# Reading a minibinder's interface with a sigma factor

The target is an RNA polymerase sigma factor from Verrucomicrobiae, possibly a single domain of it, and the binder is a 63-residue minibinder.

Target: MPEPDKNQTAMVQRLFVQHLVPLRGFLLGLTGDFHRVDDLVQETFLTALEKAADFEEGGNFRAWIFAIGRFKVLSFLRDAGREPLLFESDVVERLADAAPDFSANDERMRHLQACIEKLAPHSRRAMELHYQHGHPPRDVAPAMGWSVNAVRVALSRARAAVRECIEQRMAMEGARR

Starting binder: VKLTKAQKKHLLDIYRFARLVKIMMNYPEANKLMEAIKEIGKEAGLDIDEVMSKIDDDFFDFQ

The predicted pose of the binder on its target:
């Protein structure tokens, strides 16, 4: 196995940073979950560093890094027994191409996860049932043991709380820049 | 495009997540992904717009 030198490793690190946004879009297209995306980005980075000597300078880094990312997702899903959800490569590529530029709002996306985790557990559950599982409020209500109006109020308050939380975190980061 | 039932559900889950991001973060760039998902769904016999019309409370209850 060839050993990468410091120049080769530094080149892969620079190219990885340049491709971070499209890689996140690609991995989001495979998983639909920011939790998995951040972990998979880290695993892809570590694997890319281990395999840095395999990347030919002047080659197609996007294709190379996406192959590593796809392999990490497949390995993760296989270990969890969930690989049947993985799309064929043509679908994955179309999804990745369509999610090309989160860079302008990348900080806001990182804050979304943290702000959802700050919700009270019942508010977070109602949000999951409605937004991630596609249940209308009338179907969320029995699952929560609530009235439909209570579900609608809880969802409205949760959306507002998450939006406000993101804006506050973004304002704090903007003041430091 | 051919998708299994599980893959159609996964595609719809990605769409709902992209829509949540658009709404929560005022993030119009999510529209491009949402449109691509609708095109893929249409090719696979999944009408995303029809499915989402059943969850229209999202659009009228914003605060």
């Amino acid at each position: 196995m060839p050993e990468p030198d410091k120049n080769q490793t530094a080149m892969v690190q620079r190219l990885f940073v340049q491709h971070l946004v499209p890689l996140r879009g690609f991995l989001l297209g495979l998983t639909g979950d920011f939790h998995r995306v951040d972990d998979l980005v880290q695993e892809t980075f570590l694997t890319a560093l281990e395999k840095a000597a395999d990347f030919e300078e002047g080659g197609n880094f996007r294709a190379w890094i996406f192959a590593i990312g796809r392999f990490k997702v497949l390995s993760f899903l296989r270990d969890a027994g969930r690989e049947p959800l993985l799309f064929e490569s043509d679908v994955v590529e179309r999804l990745a191409d369509a999610a090309p530029d989160f860079s302008a709002n990348d900080e806001r996306m990182r804050h979304l996860q943290a702000c959802i985790e700050k919700l009270a557990p019942h508010s977070r559950r109602a949000m999951e049932l409605h937004y991630q599982h596609g249940h209308p409020p009338r179907d969320v209500a029995p699952a929560m043991g609530w009235s439909v109006n209570a579900v609608r109020v809880a969802l409205s308050r949760a959306r507002a709380a998450v939006r406000e939380c993101i804006e506050q975190r973004m304002a704090m980061e903007g003041a430091r820049r | 495009v051919k998708l299994t039932k599980a893959q159609k559900k996964h595609l719809l889950d990605i769409y709902r997540f992209a829509r949540l991001v658009k709404i929560m973060m005022n993030y119009p760039e999510a529209n491009k992904l949402m449109e691509a998902i609708k095109e893929i769904g249409k090719e696979a016999g999944l009408d995303i717009d029809e499915v989402m019309s059943k969850i229209d409370d999202d659009f009228f209850d914003f605060q």

The binder's first helix runs from target Phe87, met by Leu3, Gln7, His10, Leu11 and Ile14, past target Tyr131, met by Leu20, to target Leu112 and Val162, met by Met25 and Met24 respectively. Its second helix lays Leu33 and Ile40 against target Leu95, while Glu43 forms a salt bridge with target Arg94.

All structures and binding changes here are computed, and none has been measured in a laboratory. Each step mutates the template, meaning the best design so far, and is compared with it.

## Step 1

Does Leu20→His/Met24→Gln/Ile40→Phe sacrifice binding strength? Yes, the predicted loss is large, and no reliable binding pose remains. In the template, Leu20 meets target Tyr131, Met24 meets target Met127 and Val162, and Ile40 meets target Val91 and Leu95. Added polarity or bulk may disturb these hydrophobic contacts, but no single mutation can be blamed.

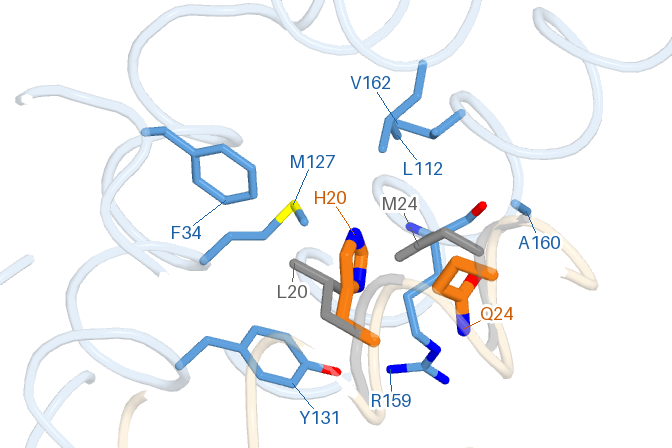
Met24→Gln and Leu20→His near target Met127, Tyr131 and Val162, with old side chains gray, new ones orange and target residues blue. The close-ups each come from a single predicted structure, whose polar contacts are dashed; the description keeps to bonds found in a majority of the models.

## Step 2

Should we expect Phe17→Arg to boost binding? Yes, a boost is predicted, and this becomes the template. Phe17, in the first helix, rests on target Leu28, whereas arginine hydrogen-bonds to the backbone of target Thr31, Tyr131 and Gln132. A long hydrogen-bond donor apparently suits this site, despite the like charge of nearby target Arg82.

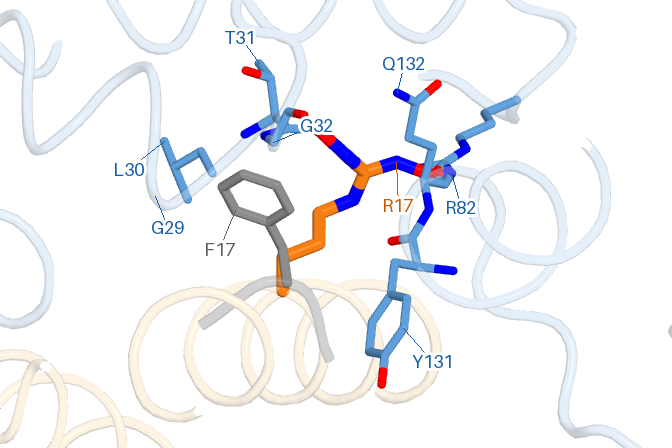
Phe17→Arg with target Thr31, Arg82, Tyr131 and Gln132.

## Step 3

Can the Ile23→Phe/Met25→Leu variant out-bind the template? No, it roughly ties in the prediction and is set aside. Position 23 trades a backbone hydrogen bond with target Arg163 for packing on target Tyr131. Leu25 keeps methionine's packing against target Arg108, Met109 and Leu112, suggesting that another aliphatic side chain can serve.

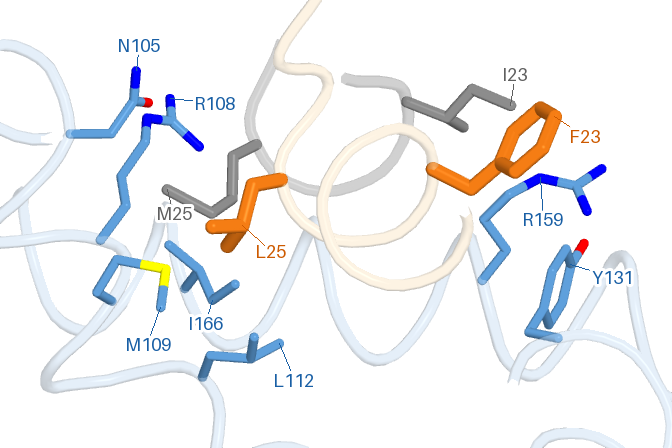
Met25→Leu and Ile23→Phe near target Arg108, Leu112 and Tyr131.

## Step 4

What does Met25→Asp/Ala30→Trp/Ile55→Ala do to affinity? It lowers predicted affinity, so the template stays. Trp30 gains packing on target Phe34, Pro100 and Phe102, but the pose shifts and neither Asp25 nor Ala55 holds a steady contact. Ile55 was already marginal, so a plausible cost is putting a short, charged residue where Met25 met target Met109 and Leu112.

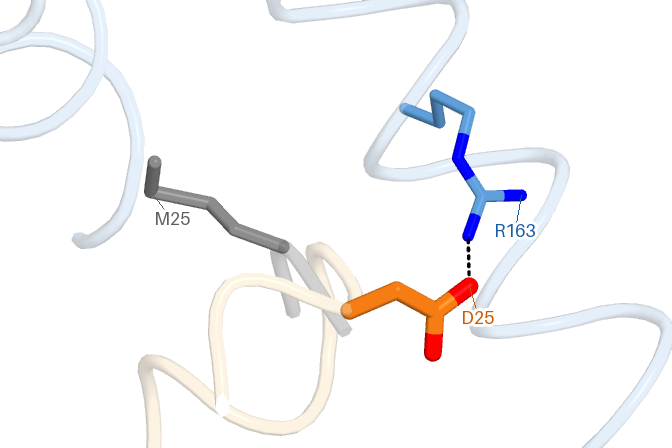
Met25→Asp near target Arg163, with the old binder overlaid on the new pose.

## Step 5

Does His10→Asn/Ala18→Lys/Met24→Pro/Asn26→His compromise recognition of the target? Yes, predicted recognition suffers, and the template stays. Pro24 keeps target Leu112 but loses target Met127, Arg159 and Val162, and proline may also strain the helix. Asn10 adds hydrogen bonds to the target backbone, while Lys18 and His26 only graze the surface. The individual costs cannot be separated.

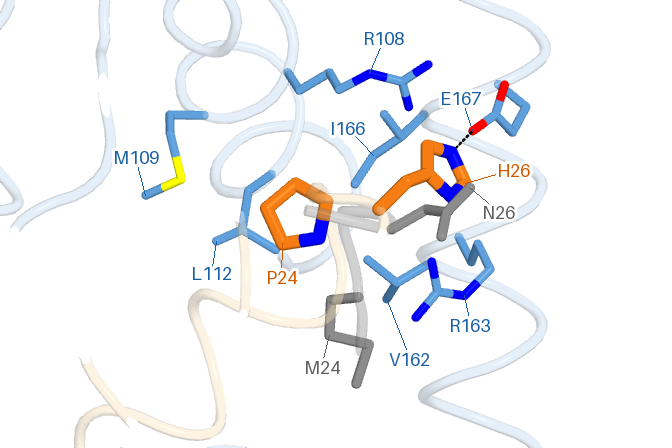
Met24→Pro and Asn26→His near target Arg108, Leu112 and Arg163.

## Step 6

Does Leu20→Lys/Tyr27→Phe/Lys32→His/Asp58→His sacrifice binding strength? Yes, predicted strength falls, and the variant is dropped. In the loop, Phe27 keeps its packing but lacks tyrosine's hydrogen bonds to the backbone of target Asp101 and Phe102. His58 gives up salt bridges with target Arg138 and Arg152, and His32 loosens from target Ala98. Lys20 still meets target Tyr131 but brings charge to a hydrophobic contact. Any of these could contribute.

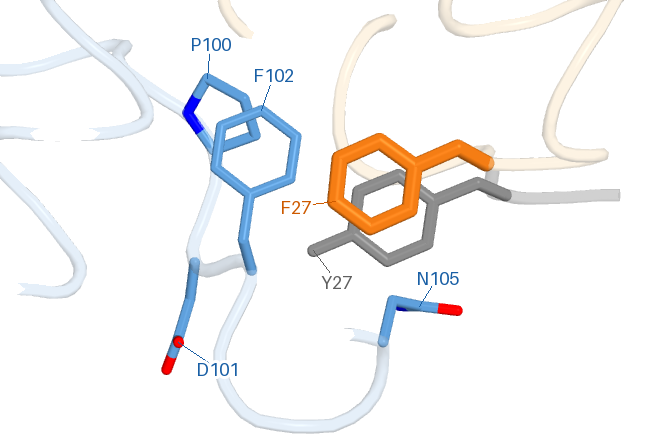
Tyr27→Phe with target Pro100, Asp101, Phe102 and Asn105.

## Step 7

Should we expect Met24→Gln/Leu33→Phe to boost binding? No, expect little change, so the template stays. Gln24 loses target Leu112 and Met127 but hydrogen-bonds to the backbone of target Arg159 and Arg163. Phe33 keeps leucine's contacts and adds target Ala99. Glutamine is tolerated here, so it seems unlikely to explain step 1 alone.

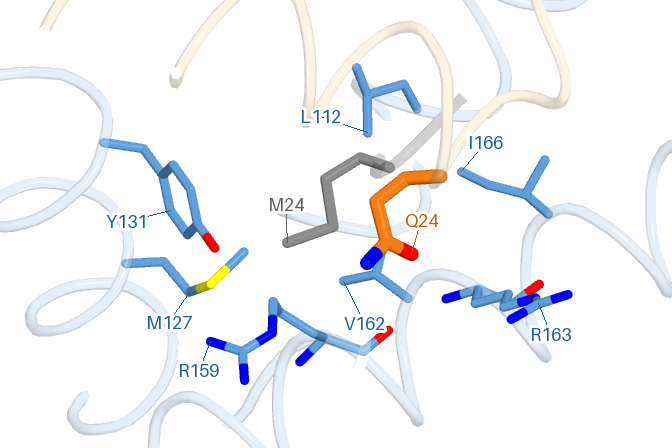
Met24→Gln with target Leu112, Arg159, Val162 and Arg163.

## Step 8

Can the His10→Met/Leu20→Tyr/Tyr27→Leu variant out-bind the template? No, the prediction is about even, and nothing is carried forward. Met10 stays on target Phe87 while swapping target Leu85 for Leu77, and Tyr20 stays on target Tyr131. Leu27 loses tyrosine's hydrogen bonds, which suggests they are dispensable and do not alone explain step 6.

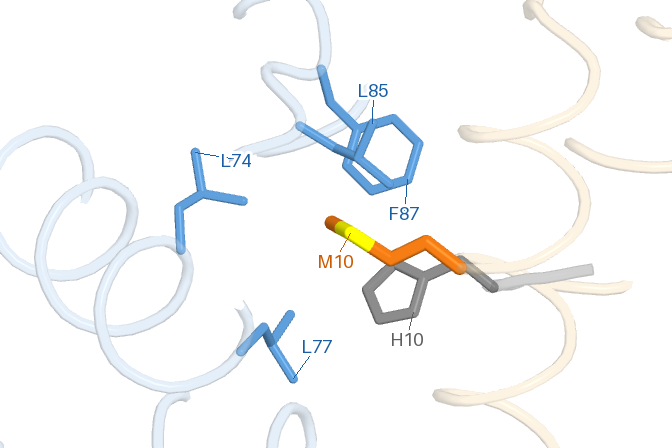
His10→Met with target Leu77, Leu85 and Phe87.

## Step 9

What does Ile23→Phe/Asp57→Pro do to affinity? It raises predicted affinity, giving a new template. Phe23 retains the backbone hydrogen bond to target Arg163 and now packs against target Arg159 and Arg163, whose side chains can suit an aromatic ring. Loop position 57 has no steady contact before or after. Phe23 sat differently in step 3's tie, so the gain may depend on its partner mutation.

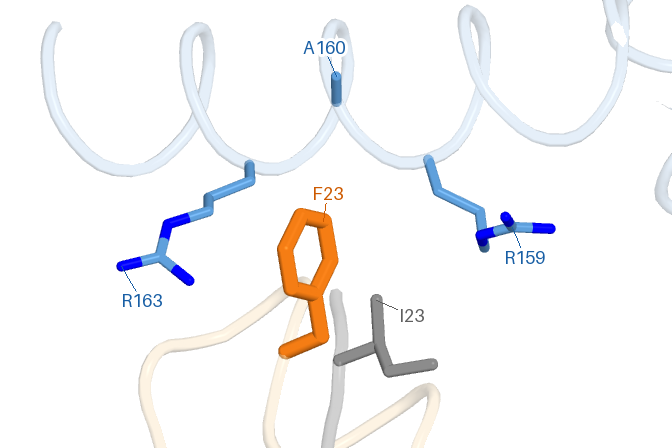
Ile23→Phe with target Arg159 and Arg163.

## Step 10

Does Gln7→Leu/Ile40→Thr/Asp56→Val compromise recognition? Yes, predicted recognition deteriorates sharply, with no dependable pose, and the template stays. Leucine cannot make Gln7's side-chain hydrogen bond to the backbone of target Leu86. Threonine offers less hydrophobic surface than Ile40 to target Val91 and Leu95. Asp56 has no steady contact, making the other two likelier causes.

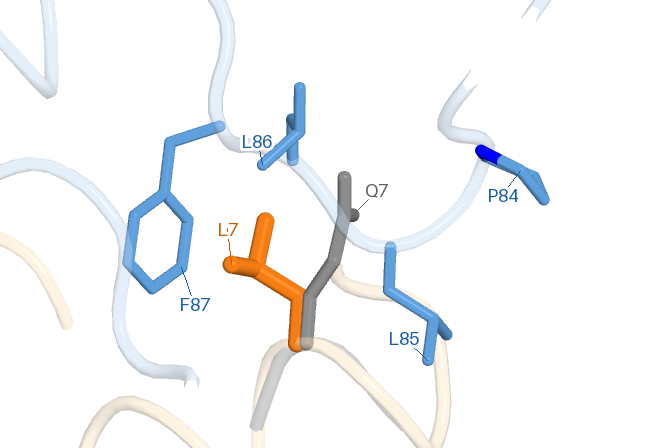
Gln7→Leu near target Leu85, Leu86 and Phe87, with the variant overlaid on the earlier pose.

## Step 11

Does Val21→Leu sacrifice binding strength? Yes, the prediction is weaker, so valine stays. Val21, in the first helix, has no steady contact. Leucine reaches target Phe34, but binder Arg17 loses its own contact with that ring. Whether that exchange causes the decline is unclear.

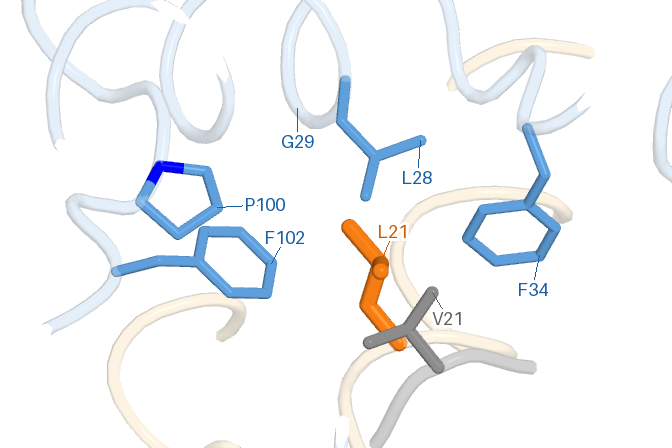
Val21→Leu near target Phe34 and Phe102.

## Step 12

Should we expect His10→Leu/Phe23→Tyr to boost binding? No, expect much the same binding, and the template stands. Leu10 packs on target Leu85 and Phe87 as histidine does, and Tyr23 keeps the ring against target Arg159 and Arg163. Both sites seem to accept substitutes that preserve their packing.

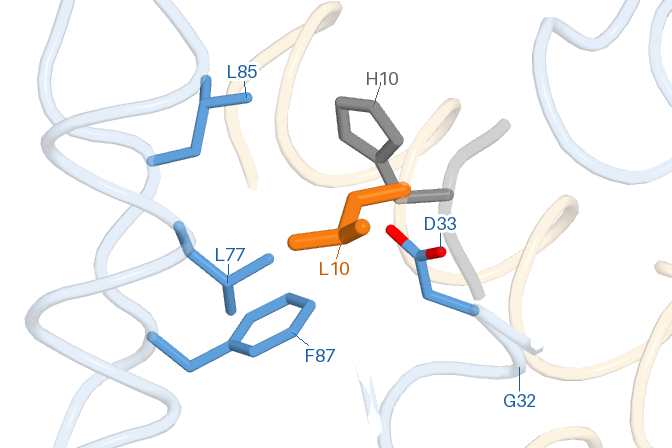
His10→Leu with target Leu85 and Phe87.

## Step 13

Can the Ala6→Ser/Phe60→Glu variant out-bind the template? No, it is a predicted tie and is not kept. Ser6 only brushes target Glu83 and Leu85, where alanine packs on the latter. Position 60, in the tail, makes no steady contact either way. Both appear peripheral.

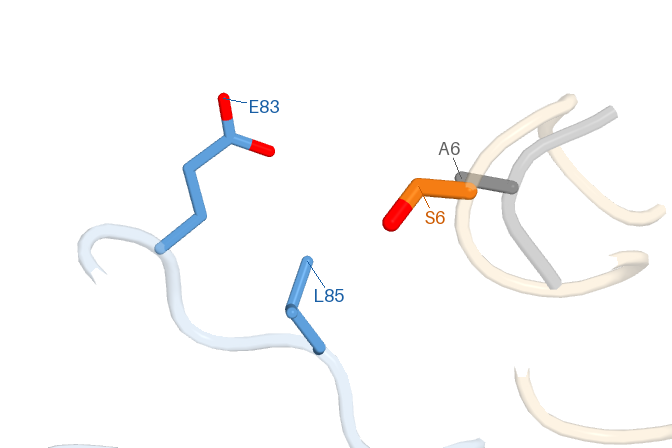
Ala6→Ser with target Glu83 and Leu85.

## Step 14

What does Gln7→Phe/Met24→Tyr/Glu29→Asn/Lys32→Met do to affinity? Predicted affinity drops steeply, no trustworthy pose emerges, and the template stays. Gln7's hydrogen bond to target Leu86 is again removed, and a rigid ring replaces flexible Met24 beside target Leu112 and Val162. These seem likelier causes than changing Glu29 and Lys32, which touch the target only lightly.

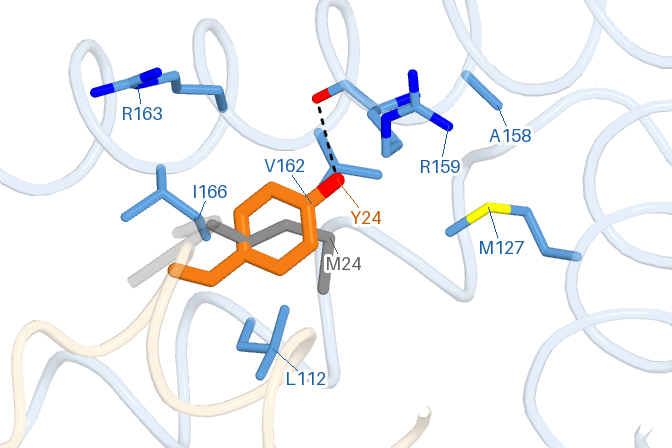
Met24→Tyr near target Leu112, Arg159 and Val162.

## Step 15

Does Ile14→Gly/Glu39→Asn compromise recognition? No, predicted recognition is about the same, though the template stays. Gly14 gives up isoleucine's packing on target Gly32 and Phe87 and only skims target Gly29. Position 39 remains marginal to target Arg94. The contacts do not explain why losing that packing costs so little.

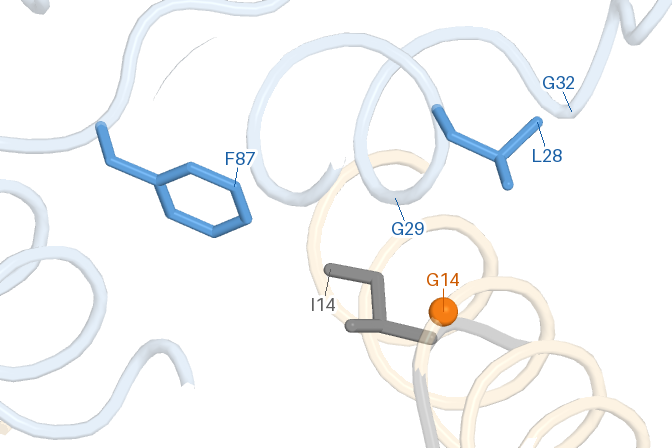
Ile14→Gly with target Gly29, Gly32 and Phe87.

## Step 16

Does Lys32→Glu sacrifice binding strength? No, predicted strength is preserved, without a gain to carry forward. Both residues pack on target Ala98 from the second helix, and neither forms a salt bridge with the target, so charge seems to matter little here.

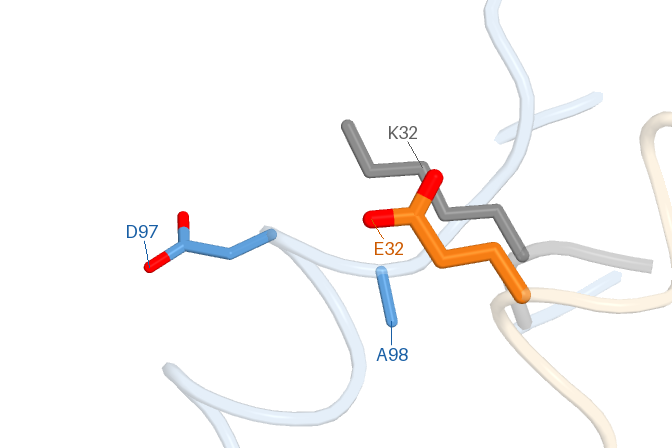
Lys32→Glu with target Asp97 and Ala98.

## Step 17

Should we expect Leu3→Met/Leu11→Arg/Asp56→Asn to boost binding? No, expect a large decline and no well-defined pose, so the template stays. Leu3 and Leu11 both pack on target Phe87, while Asp56 lacks a steady contact. Putting arginine's charge into that hydrophobic cluster is the likeliest cause, though it is not tested alone.

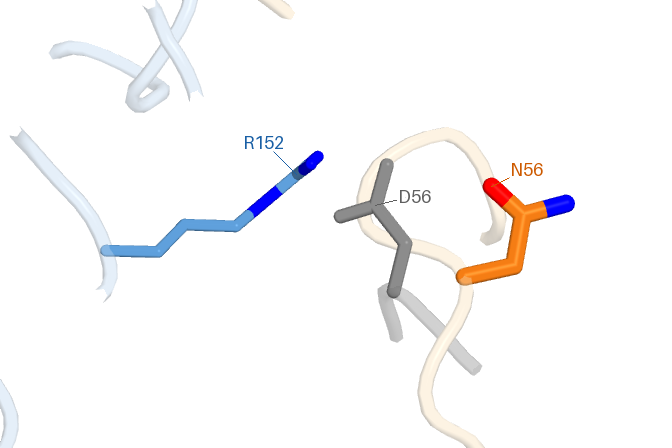
Asp56→Asn near target Arg152, with the variant overlaid on the earlier pose.

## Step 18

Can the His10→Tyr/Tyr27→Asp/Lys32→Pro variant out-bind the template? Yes, it is predicted to, and it becomes the template. Tyr10 keeps target Phe87, reaches target Leu77 and adds a hydrogen bond to the backbone of target Leu30. Asp27 packs less than tyrosine but retains target Phe102 and a hydrogen bond to target Asn105. Pro32 only brushes target Ala98. Tyr10's mix of packing and hydrogen bonding may help, but the credit belongs to the set.

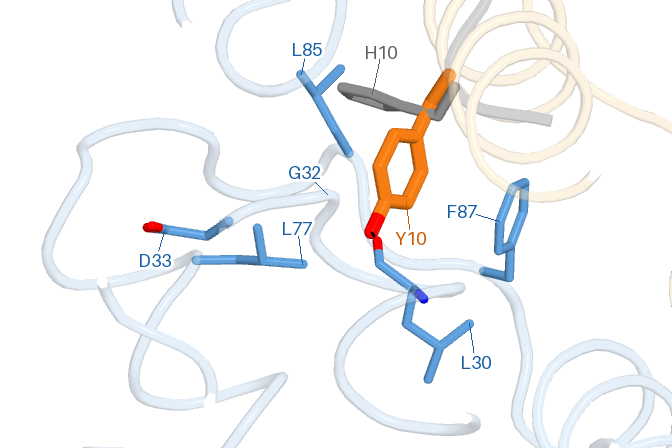
His10→Tyr with target Leu30, Leu77 and Phe87.

## Step 19

What does Leu20→Phe/Val21→Leu/Glu29→Ser/Phe62→Leu do to affinity? It raises predicted affinity, and all four mutations are kept. Phe20 retains target Met127 and Tyr131 and trades target Phe34 and Arg159 for Leu112 and Ile116, plausibly filling a hydrophobic pocket better. Leu21 and Ser29 keep contact with target Phe102, and position 62 still has no steady contact. Leu21 was unfavorable alone in step 11, so either its surroundings now suit it or the other mutations outweigh it.

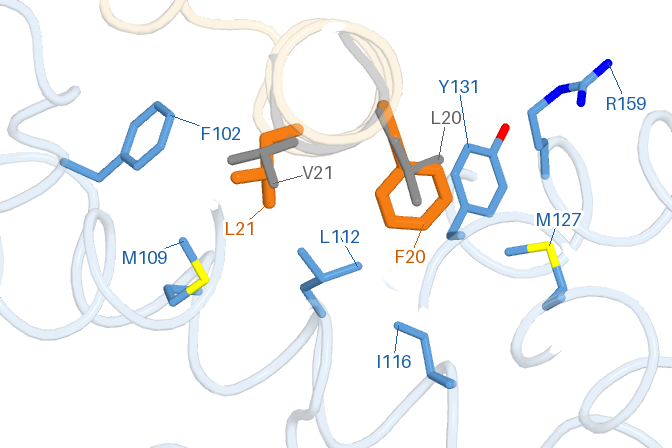
Leu20→Phe and Val21→Leu with target Phe102, Leu112, Ile116, Met127 and Tyr131.

## The resulting design

Step 19 gives the best design overall, combining the mutations of steps 2, 9, 18 and 19. Its modelled interface is confident, and its predicted binding is far better than the starting design's.

Final binder: VKLTKAQKKYLLDIYRRARFLKFMMNDPSANPLMEAIKEIGKEAGLDIDEVMSKIDPDFFDLQ

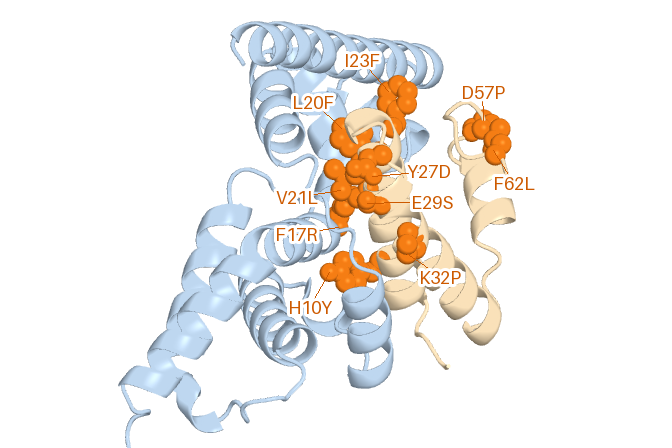
The final complex, with the target pale blue, the binder pale orange and side chains that differ from the start as orange spheres.

## What this target wants

The predictions favor a first helix that combines hydrophobic packing with hydrogen bonds to the target's backbone. Arginine at binder position 17 is the only gain isolated by a single mutation. The favored combinations also place tyrosine at 10 against target Leu30 and Phe87, phenylalanine at 20 among target Leu112, Ile116, Met127 and Tyr131, and an aromatic ring at 23 against target Arg159 and Arg163.

Binder position 24 appears to suit flexible methionine or glutamine, and 25 aliphatic methionine or leucine. Position 27 can be small and polar beside target Asn105, while 6, 32, 39 and 60 look permissive.

On the evidence of combined mutations, the predictions favor keeping binder Gln7 for its hydrogen bond, Leu3 and Leu11 on target Phe87, and Ile40 on target Val91 and Leu95. They argue against replacing Gln7 or Ile40, against charge at 11, 20 or 25, and against proline or tyrosine at 24.